# Mutating a minibinder against a Corynebacterium DUF4913 domain-containing protein

Target: MSEMIKQKVEQALLTPALSEVGAQIGELAQAYGHDNEIAQLLLNFVENELGNIKASLDTQSIPEPQFASVFEFVDDWLLHVYPYTQARERDVKWTPFWWSHPEAVLRLTSLWQRFENLRVAEPATYLETFLRVHADYHMRVLMADEGVFDDSRREDTPSIPLPSAPIPEKK

Starting binder: SNEEEREELVEKAEKLVERAEKAVKEKKKKELEKTLEEMREVFREMRKYGFSEEIFLYFLIRLFNLVYAAQ

All structures and outcomes here are computed, with binding judged from predicted interfaces rather than measured.

## L60E

Binder L60, in helix 3, lies against target F45, E49 and L50. Replacing it with glutamate is expected to hurt. E60 keeps only target E49, placing like charges together, although binder R47 gains a salt bridge to that residue. Repulsion and lost hydrophobic contact probably both contribute, and L60 stays.

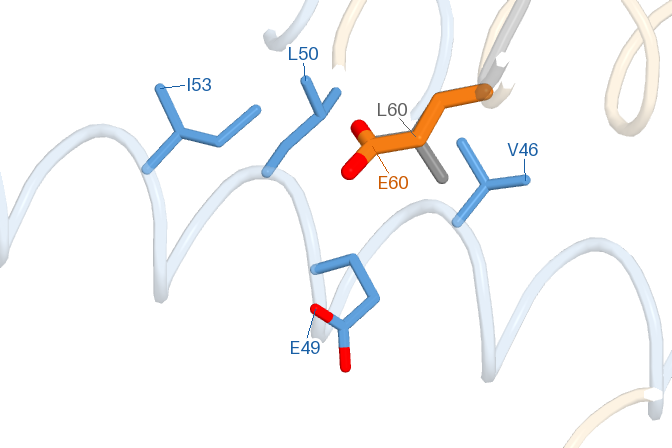
L60E near target V46, E49, L50 and I53, with the old side chain gray, the new one orange and target residues blue. The close-ups each come from a single predicted structure, whose polar contacts are dashed; the text counts only contacts that most of the models share.

## Q71N

Q71, the binder's last residue, rests against target Y32. Shortening it to asparagine is expected to make little difference. N71 only grazes target Y32 and N36, suggesting that the original contact contributes little. Q71 is retained.

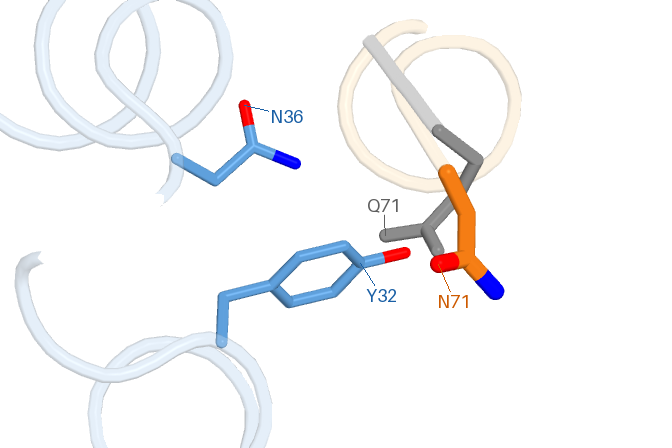
Q71N with target Y32 and N36.

## L60K

Lysine now replaces the binder leucine that meets target F45, E49 and L50. This mutation is expected to hurt badly. The mutant cannot be placed on the target with confidence, so its contacts are unknown. A charge opposite to target E49 apparently cannot substitute for a hydrophobic side chain, and the starting design stands.

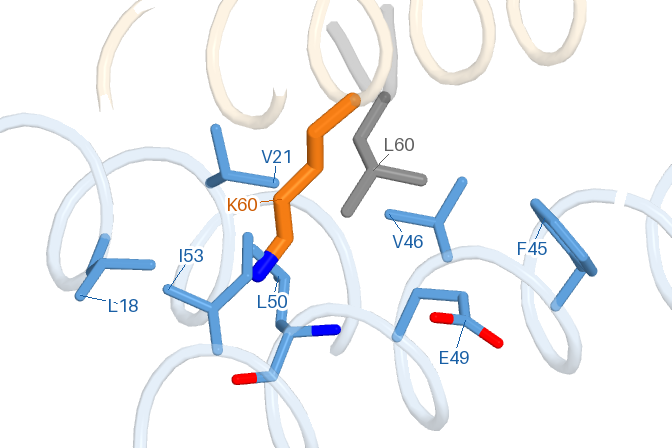
L60K laid onto the earlier pose, near target F45, V46, E49, L50 and I53.

## E33V

In binder helix 2, E33 touches target L41. With valine here, predicted binding is about the same. V33 also reaches target L41, while binder L66 loses target L42. The charge at position 33 seems dispensable, but removing it earns nothing, so the mutation is dropped.

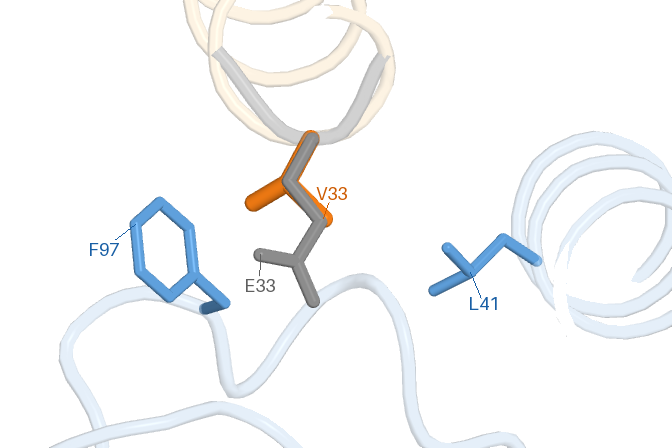
E33V with target L41 and F97.

## S52E

Binder S52 sits in a loop and just brushes target E10. Glutamate is expected to be neutral. E52 makes no consistent target contact, so the added charge can probably stay in solvent, away from target E10. The serine remains.

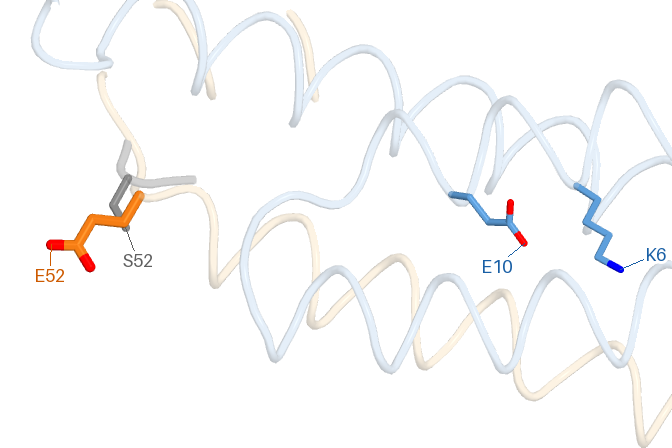
S52E with target K6 and E10.

## K27M

K27, another binder loop residue, makes only glancing contact with target I38. Methionine leaves the prediction essentially unchanged. M27 settles against target I38, as suits a hydrophobic side chain, but binder L57 loses target L14. The gain may be offset or simply too peripheral to matter, and it is not carried forward.

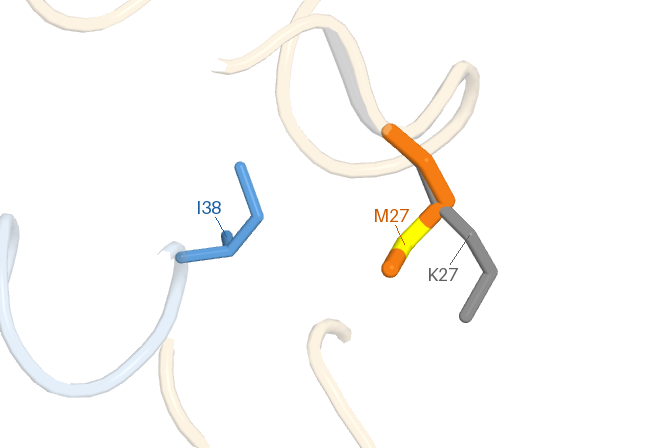
K27M beside target I38.

## F64L

Binder F64, in helix 3, nestles among target Q24, I25, L28, L43 and V46. Swapping it for leucine is expected to help. L64 keeps target Q24, I25, L28 and V46 but gives up L43, and binder L57 loses target L14.

The gain therefore does not come from touching more residues. A likely explanation is that a smaller, branched side chain fits between these target helices more comfortably than a rigid ring. F64L becomes the best design so far.

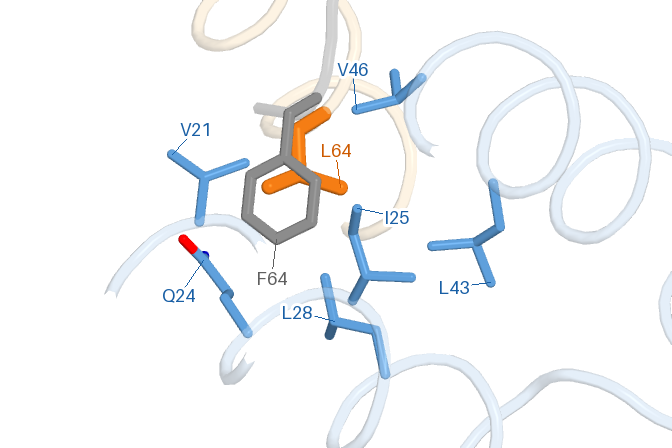
F64L among target V21, Q24, I25, L28, L43 and V46.

## L60Q

In the F64L design, binder L60 contacts target F45, V46, E49 and L50. Glutamine is expected to hurt severely. The binder shifts, and Q60 meets target V46 and I53, forming a hydrogen bond to the V46 backbone. Binder E53 meanwhile loses target I53 and its hydrogen bond to target S56.

Acidic, basic and neutral polar replacements all fare worse than leucine, which points to hydrophobic packing as this position's job. L60 is kept.

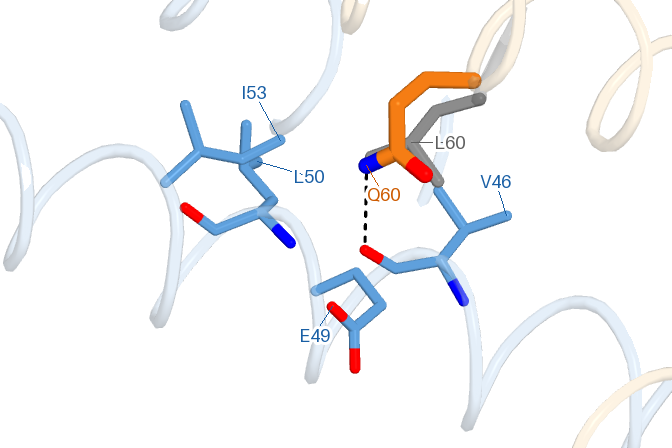
L60Q with target V46, E49, L50 and I53.

## L32I

Binder L32, in helix 2, fits against target I38, L41 and L42. Its isomer isoleucine is expected to have little effect. I32 retains only target I38, binder K27 also picks up that residue, and binder A70 loses target A39. The patch seems to tolerate some repacking between similar side chains. With nothing gained, L32 stays.

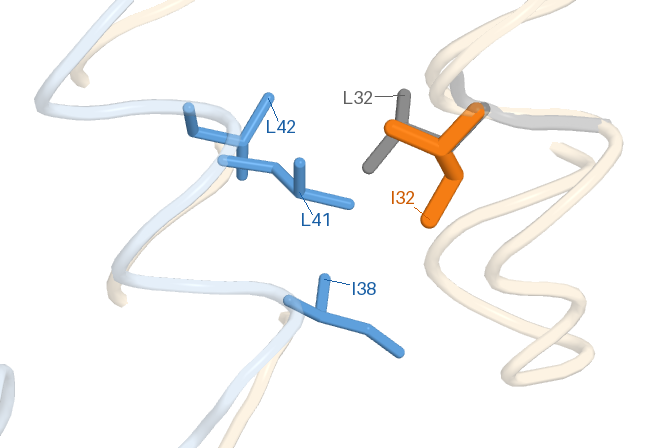
L32I with target I38, L41 and L42.

## Y68P

Near the end of binder helix 3, Y68 leans on target L28. Proline at this position is expected to help. P68 contacts target Y32 instead, and binder L57 gains target V21.

Proline usually disrupts helices, but so close to the chain's end the cost may be small. Removing the bulky tyrosine may let the helix seat better, though the contacts do not establish that. The best design so far is now F64L/Y68P.

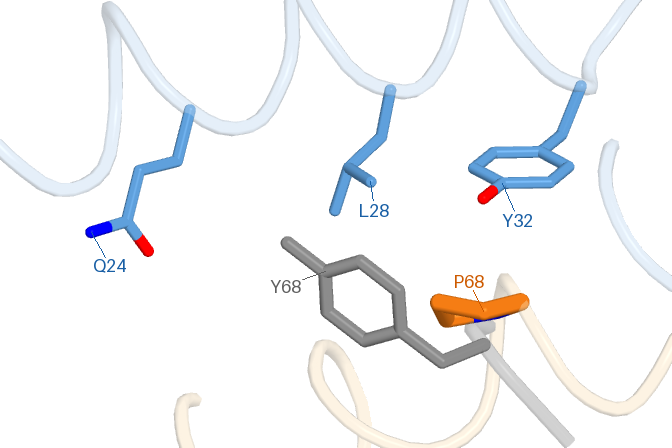
Y68P with target Q24, L28 and Y32.

## R47K

Binder R47, in helix 2, lies at the fringe of target E49, N52 and I53. No real change is expected from lysine. K47 only skims target N52, and binder E53 loses some packing against target S56. The positive charge is preserved and the original contacts are faint, which may explain the tolerance. R47 remains.

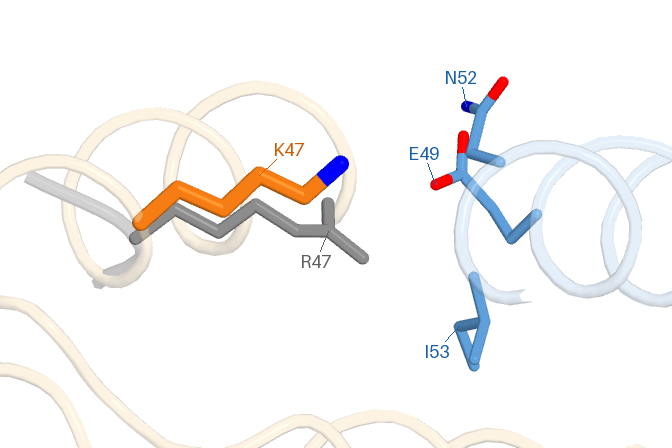
R47K near target E49, N52 and I53.

## L64Y

In the best design so far, binder L64 sits against target I25, L28 and V46. Tyrosine is expected to hurt a great deal. Y64 holds on to target L28 alone. As with the earlier phenylalanine, a ring seems to fit less well than leucine, and the hydroxyl adds length and polarity in a hydrophobic site. L64 is retained.

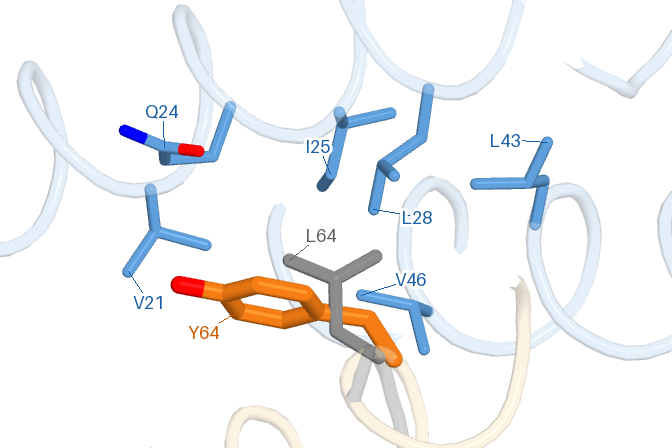
L64Y among target V21, Q24, I25, L28, L43 and V46.

## E53L

Binder E53, early in helix 3, lies along target I53, S56 and L57 and hydrogen-bonds to S56. A change to leucine is expected to hurt substantially. L53 scarcely reaches target I53 and cannot make the hydrogen bond. Binder L57 loses target V21 and binder L64 loses target I25.

Binder R47 gains a salt bridge to target E49 and contact with N52, without rescuing the mutant. The glutamate may be anchoring this end of the helix, and it stays.

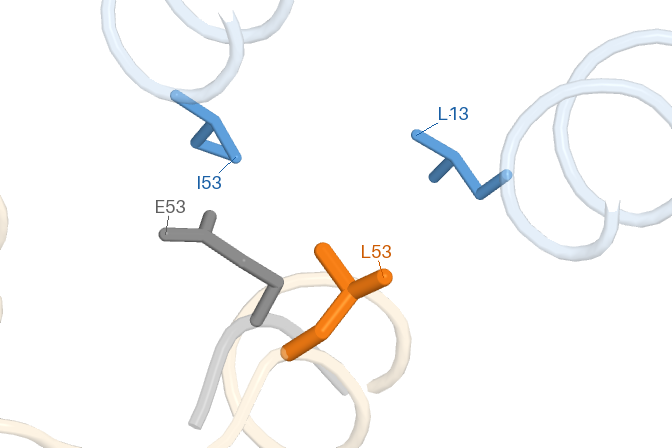
E53L with target L13 and I53.

## A70F

At the tip of helix 3, binder A70 tucks against target I38 and A39, and its backbone hydrogen-bonds to target N36. Phenylalanine is expected to hurt heavily. F70 has no lasting target contact, and binder V24, L57 and L64 lose target L42, V21 and V46, respectively. There is probably no room for the ring, so the disturbance spreads along the interface. A70 is kept.

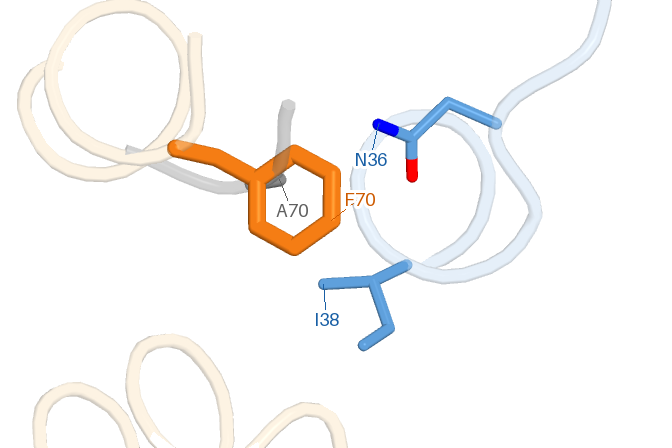
A70F with target N36 and I38.

## K28I

Binder K28, in the loop before helix 2, is only just within reach of target I38. Isoleucine is expected to neither help nor hurt. I28 is similarly distant, and binder L57 loses target V21. This position is probably too far out to benefit from a hydrophobic side chain, and the mutation is set aside.

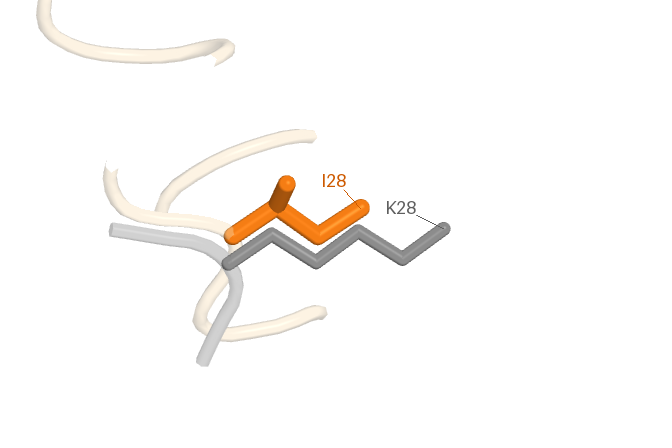
K28I, with no target residue close enough to be drawn.

## K27D

Binder K27 again starts in marginal contact with target I38. Reversing its charge with aspartate is expected to hurt. D27 still only grazes target I38, but contacts move elsewhere. Binder L64 trades target I25 for Q24, V67 gains target A39, and P68 forms a backbone hydrogen bond to target Y32. Binder V24 and L57 lose target L42 and V21.

These changes give no clear cause. Since methionine is tolerated, the trouble may be the added negative charge near target E37 rather than the loss of lysine. K27 stays.

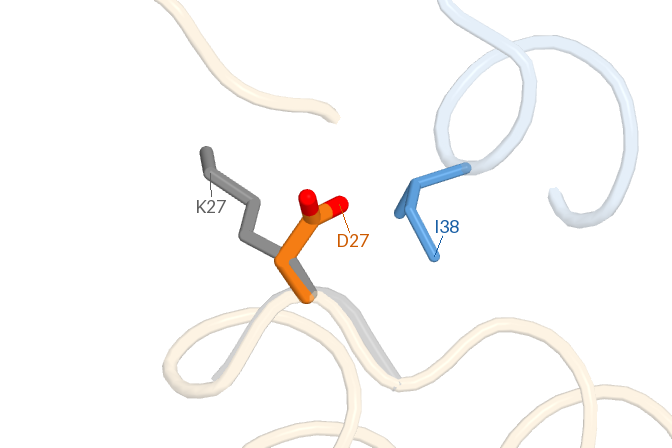
K27D beside target I38.

## E53T

Threonine, short and polar, replaces the binder glutamate that contacts target I53, S56 and L57. It is expected to hurt sharply. T53 touches target L14 and I53, but the hydrogen bond to target S56 is gone. Binder L57 loses target V21 and L60 loses target L50, while R47 gains a salt bridge to target E49 and L64 gains target Q24.

Together with E53L, this suggests that the position needs both reach and a hydrogen-bonding tip. E53 is retained.

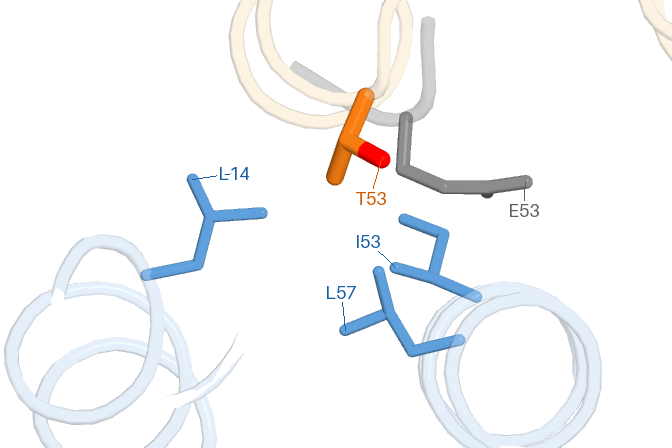
E53T with target L14, I53 and L57.

## The final design

The best design overall is F64L/Y68P. It is predicted to bind far better than the starting binder, with a confidently modelled interface.

Final binder: SNEEEREELVEKAEKLVERAEKAVKEKKKKELEKTLEEMREVFREMRKYGFSEEIFLYFLIRLLNLVPAAQ

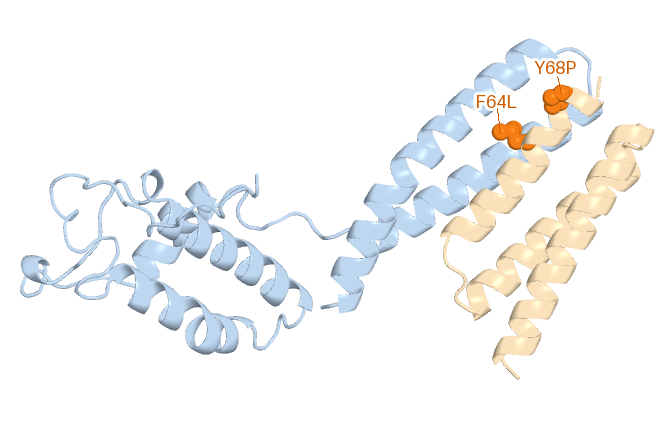
The final complex, with the target pale blue, the binder pale orange and the mutated side chains as orange spheres.

## What this target wants from a binder

The predictions favor a hydrophobic face on binder helix 3, with side chains sized to fit. Leucine is preferred at binder position 60, against target F45, V46, E49 and L50, and at position 64, against target I25, L28 and V46. Near the helix tip they favor proline at 68, beside target Y32, and a small alanine at 70, close to target N36, I38 and A39. At the other end, binder E53 provides packing and a hydrogen bond to target S56.

Binder helix 2 completes the modelled interface. Its L32, L36, M39 and F43 cover target I38, L41, L42 and F45, while K29 and R40 form salt bridges with target E37 and E49. Of these binder positions only 32 is varied, and it accepts isoleucine.

The predictions argue against polar or charged residues at binder position 60, aromatic rings at 64, bulk at 70, leucine or threonine at 53, and aspartate at 27. The mutations tried at peripheral positions 28, 33, 47, 52 and 71 change little, so the fit along helix 3 looks the more promising place to improve predicted binding.